# Changing a minibinder, trial by trial, against a metallo-beta-lactamase domain

The target was a metallo-beta-lactamase domain-containing protein from a Spirochaetaceae bacterium.

Target sequence: MIYVYTNRESGTNSYLLGSPSSDAAIMIDPGSFDGAVLRCIEDNGRHVSHILVTRPRAFHIDGIRTIKRIYDAQIIAPCRSLLSYDCTLIGDNQSLELDGFEVKTIAMPDHTRDSVVYVVDGMLFAGEVMSAGLVDVSASPYGRALLIETIRKTILTLPPDTVIFSSFGPPSTVGVERALSPDCLLAPPAAPP

Starting 92-residue binder: MFKFKDFSLEEIFEKALEIIKKRPKSHELTPLEQMVLGVILAKAGLEEEILDDFDEEDIERIKRWGELFDKFPEDYAKIFDLIVDSILEEYK

Every structure and binding effect described here was predicted by computation, not measured.

## Trial 1: G38M

According to the prediction, the G38M variant bound worse than the parent sequence. Neither glycine nor methionine at this helix 3 position held a steady target contact. Binder H27 lost touch with target R8, but the contacts offered no clear explanation.

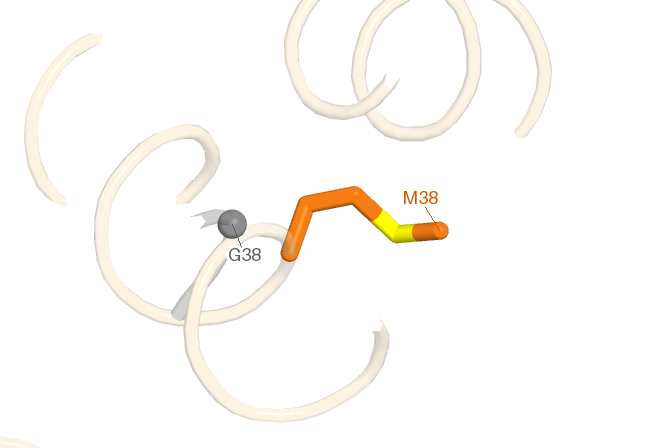
G38M, with no target residue near enough to draw; close-ups show old side chains in gray, new ones in orange and target residues in blue. Each close-up shows one of several predicted models, with close polar atoms joined by dashes; some don't hold up in repeat predictions, and the text doesn't count them.

## Trial 2: F72Y, I79V, I83M

Together, F72Y, I79V and I83M left the predicted interaction about the same. Tyrosine kept target V176 and A179 but lost L180. In helix 6, the smaller V79 gave up target S172 and T173, while M83 reached beyond F165 to V4 and P171. Gains and losses may have cancelled, and the parent sequence stayed.

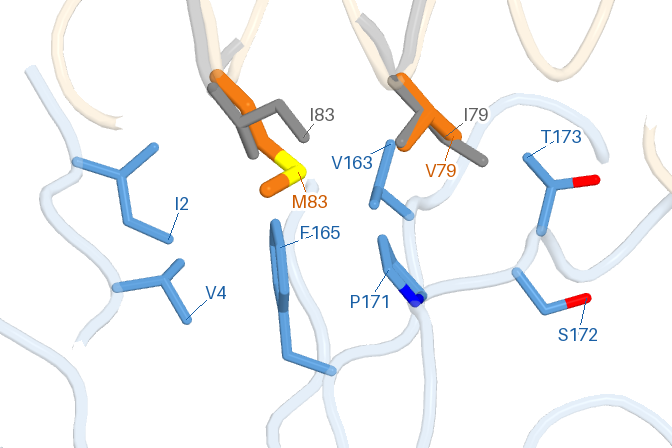
I79V and I83M near target V4, V163, F165 and P171.

## Trial 3: E74D

The E74D variant was expected to bind more tightly than the parent sequence, and replaced it. Neither acidic side chain at this helix 6 position steadily touched the target. Binder L82 gained a hydrophobic contact with target I2, so any benefit was probably indirect.

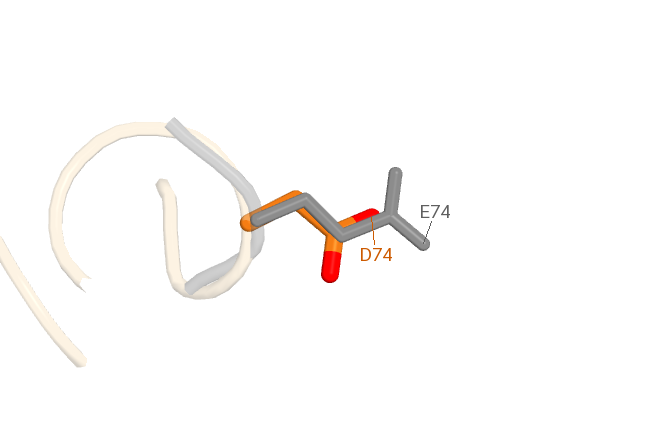
E74D, with no target residue close enough to draw.

## Trial 4: H27K, P31M, V39A

Predicted affinity following H27K, P31M and V39A turned out higher, and all three were carried forward. In the binder's loop, K27 kept histidine's contact with target R8 and added a salt bridge to E9.

In helix 3, proline had rested against target G169 and P170. Methionine instead reached V4, N13 and P171, and its backbone hydrogen-bonded to T6. Unlike proline, it has a backbone NH to donate, which may have helped. Position 39 stayed off the interface. No single change could be credited.

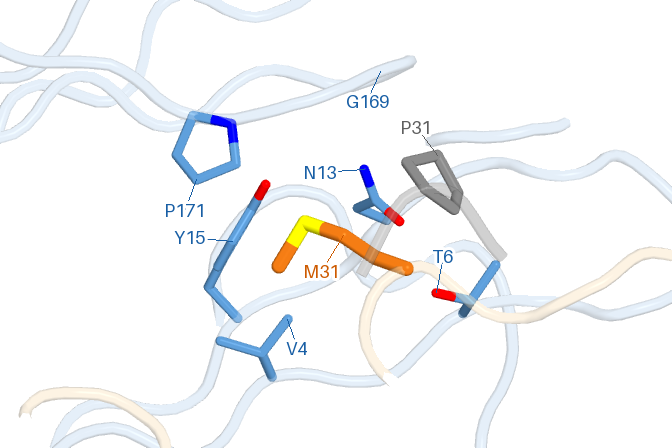
P31M near target V4, T6, N13 and P171, with the old binder laid onto the new pose.

## Trial 5: E33R, F72L, Y76N

The E33R, F72L and Y76N variant was predicted to bind far worse and was dropped. It could not be placed reliably on the target, so only the old contacts offered clues. Binder E33 had formed a salt bridge with target R8, which arginine would be expected to repel. F72 had covered target V176, A179 and L180, while Y76 had touched V176 and hydrogen-bonded to the P171 backbone. Shrinking both aromatic residues plausibly uncovered this hydrophobic patch.

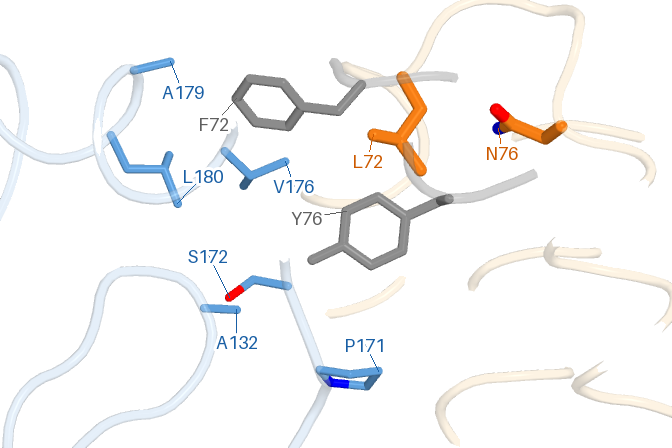
F72L and Y76N near target P171, V176, A179 and L180, with the variant laid onto the earlier design's pose.

## Trial 6: L29W, L32Q, I79V

The combination of L29W, L32Q and I79V greatly weakened the modelled interaction and was discarded. Tryptophan lost leucine's faint contacts with target T6 and R8. Q32 traded a light touch on V4 for hydrogen bonds to T6 and N13, while V79 kept P171 and S172.

The binder also shifted, breaking K27's salt bridge and bringing its R23 and K27 close to the likewise positive target R8. The new hydrogen bonds apparently could not offset this rearrangement.

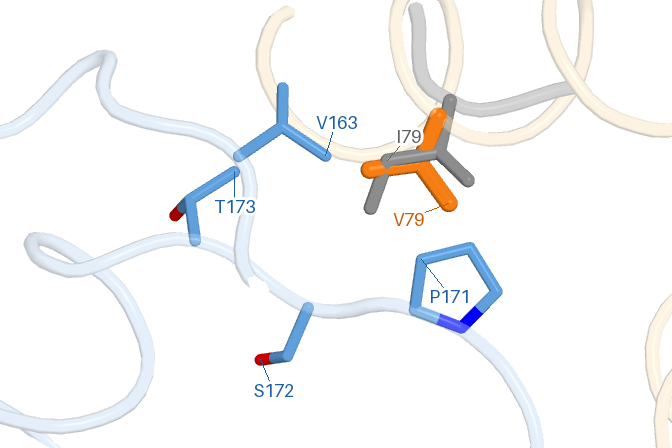
I79V near target V163, P171, S172 and T173.

## Trial 7: R64V, E89W, E90N

With R64V, E89W and E90N, the binder was expected to hold far less tightly, so the parent sequence stayed. Valine lost the hydrogen bond from R64, in helix 5, to the target's A132 backbone. W89 extended from target Y3 to R39 and C40, and position 90 went from grazing R8 to grazing V4. Binder P24, E28 and T30 also lost interactions with R8. These losses may have outweighed tryptophan's wider reach.

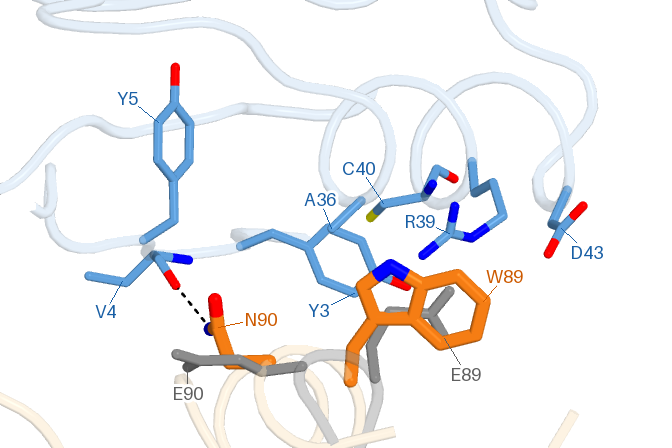
E89W and E90N near target Y3, V4, R39 and C40.

## Trial 8: E33M, F72M, Y91K

Computed affinity following E33M, F72M and Y91K turned out far lower, and none was kept. No trustworthy binding arrangement emerged. Methionine could supply neither E33's charge for target R8 nor F72's flat ring for the hydrophobic patch; Y91 had only brushed R8. As in trial 5, positions 33 and 72 changed together, so their effects could not be separated.

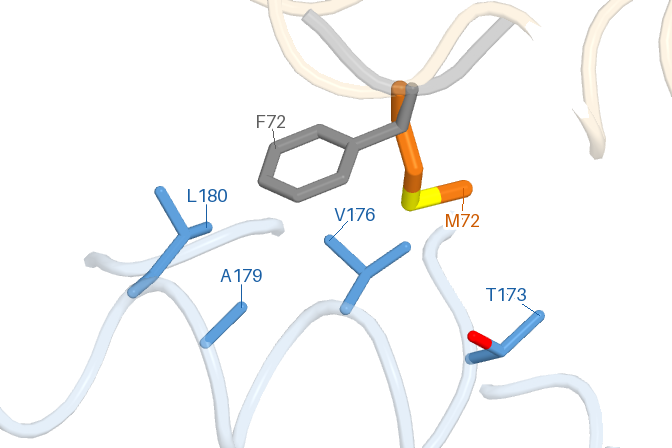
F72M near target V176, A179 and L180, with the variant laid onto the earlier design's pose.

## Trial 9: E28Y

According to the prediction, the E28Y variant bound much like the parent sequence, which was retained. Tyrosine preserved the backbone-to-backbone hydrogen bond with target R8 and spread along E9, S10 and G11. However, another hydrogen bond to R8 disappeared, as did binder K27's salt bridge with E9. The larger residue seemed to exchange interactions without a net gain.

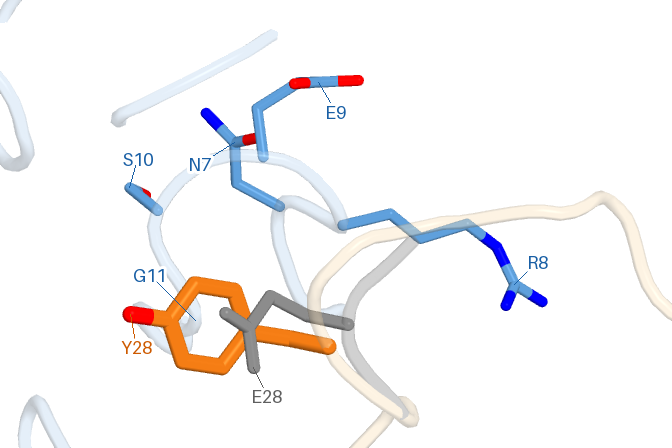
E28Y beside the target loop from N7 to G11.

## Trial 10: I19K, M31L, I83L

Introducing I19K, M31L and I83L strengthened the predicted interaction, and this variant became the parent sequence. Position 19, in helix 2, remained off the interface. L31 kept target V4, N13 and the backbone bond to T6 but released P171. L83 touched V4 and F165, as isoleucine had.

The contacts did not explain the gain. Leucine favors helices more than isoleucine does, and lysine suits exposed positions, so the binder's own structure may have benefited.

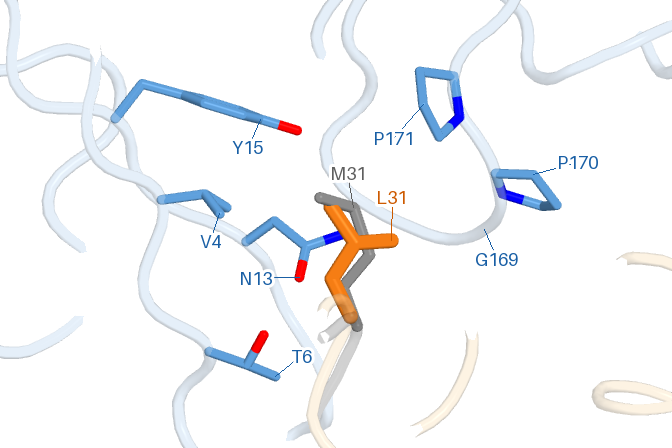
M31L near target V4, T6, N13 and P171.

## Trial 11: E28K

The E28K variant was expected to bind less tightly and was set aside. Lysine preserved glutamate's backbone hydrogen bonds to target R8 and its contacts with R8 and G11. Elsewhere, binder P24 left R8 and K78 lost its salt bridge with target D161. Since neutral tyrosine had been tolerated, the likely problem was adding positive charge beside R8, more than removing negative charge.

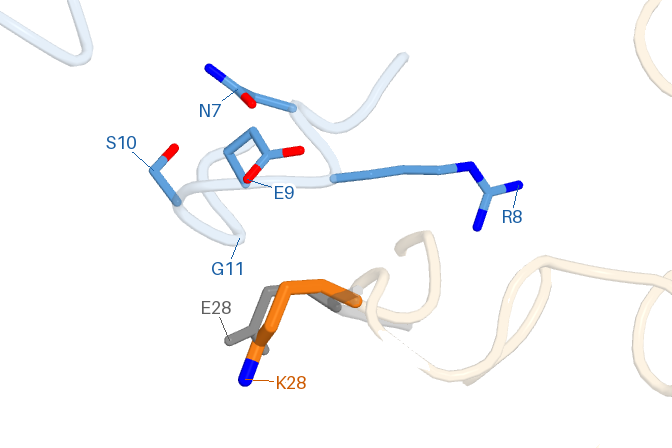
E28K beside target R8, E9 and G11.

## Trial 12: E28D, L31I, E89R

Predicted affinity following E28D, L31I and E89R turned out lower, leaving the parent sequence in place. The shorter D28 kept the backbone bonds but no longer nestled against target R8 and G11. I31 added G169 to leucine's contacts, and R89 pressed closer to C40 and formed a salt bridge with target D43. Meanwhile, binder L82 lost target I2 and F165. The lost packing may have mattered more than the new charge pair.

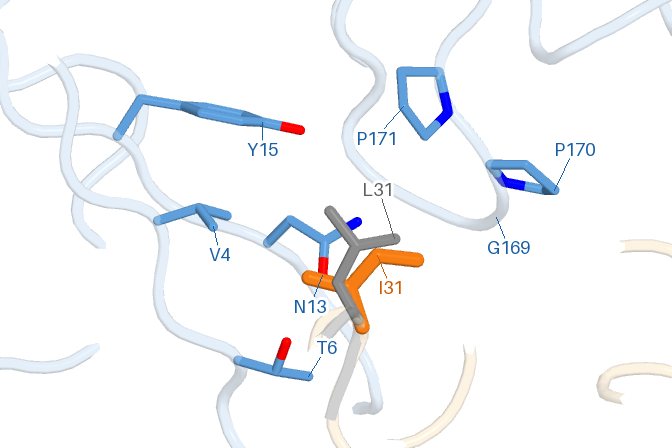
L31I near target V4, T6, N13 and G169.

## Trial 13: K27P, E28D, L29D

The K27P, E28D and L29D variant was computed to bind far worse and was rejected. Proline abandoned lysine's contacts with target R8 and E9. D28 still touched R8 but lost its backbone hydrogen bonds, and D29 only skimmed T6. Binder P24 and T30 left R8, and E33's salt bridge broke. Because D28 had kept those backbone bonds in trial 12, its new neighbors probably helped distort the loop.

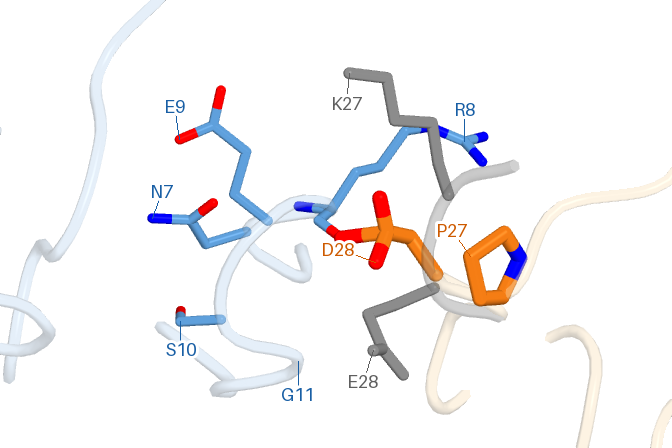
E28D and K27P beside target R8, E9 and G11.

## Trial 14: L29Y, Y76M, S86V

Combined, L29Y, Y76M and S86V left the modelled interaction essentially unchanged and were not adopted. Y29 grazed target T6 and R8, as leucine had. M76 lost V176 and the hydrogen bond to P171, while V86 kept Y3 but lacked serine's hydroxyl for bonding to the V4 backbone. New contacts, including binder L31 with target Y15 and P171, may have compensated. Neither hydrogen bond appeared essential.

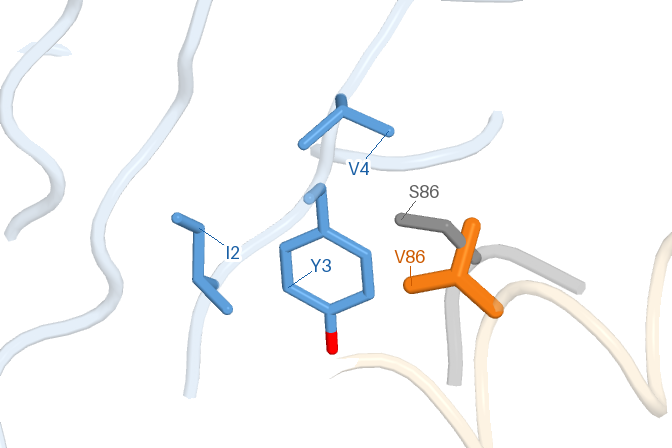
S86V beside target I2, Y3 and V4.

## Trial 15: L29F, L32E, F72N

The L29F, L32E and F72N variant was expected to bind far less tightly and was not kept. F29, unlike the lightly touching leucine, made a backbone hydrogen bond to target R8. E32 still met V4, but now placed a charge against a hydrophobic side chain. Small, polar N72 retained V176 and lost A179 and L180. Binder R64 also lost its bond to A132. Either hydrophobic-to-polar change could have contributed.

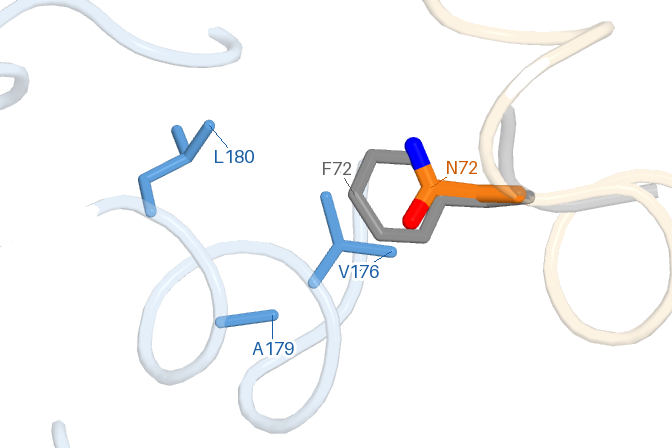
F72N near target V176, A179 and L180.

## The final design

The best design came from trial 10, carried I19K, H27K, P31L, V39A, E74D and I83L, and was predicted to bind far better than the start, with a confidently modelled interface.

Final sequence: MFKFKDFSLEEIFEKALEKIKKRPKSKELTLLEQMVLGAILAKAGLEEEILDDFDEEDIERIKRWGELFDKFPDDYAKIFDLLVDSILEEYK

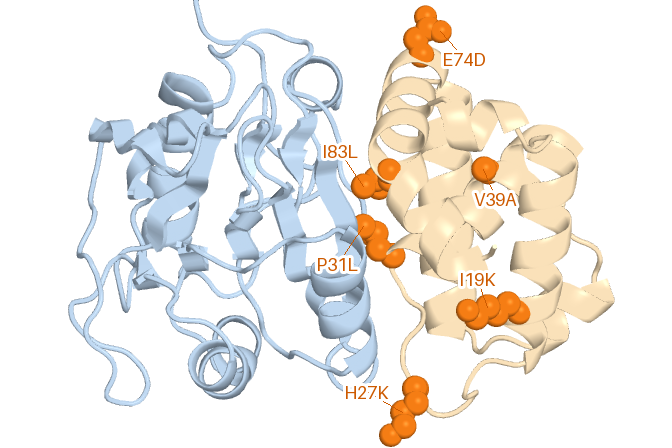
The final complex, with the target pale blue, the binder pale orange and side chains differing from the start as orange spheres.

## What this target wants from a binder

The predictions favored a binder loop fitted around target R8, with E28 supplying backbone hydrogen bonds, E33 an opposite charge and K27 pairing with neighboring target E9. They also favored hydrophobic side chains over the target's strands: leucines at binder 31 and 32 against V4, and at 82 and 83 across I2, V4, V163 and F165. The target's V176, A179 and L180 patch appeared to suit an aromatic residue at binder 72. Binder R64 and K78 provided polar links to target A132 and D161.

The predictions disfavored lysine at binder 28 and combinations that disrupted that loop, removed E33's charge, put polar residues at 32 or removed the ring at 72. Only the first was tested alone, so the others remained inferences.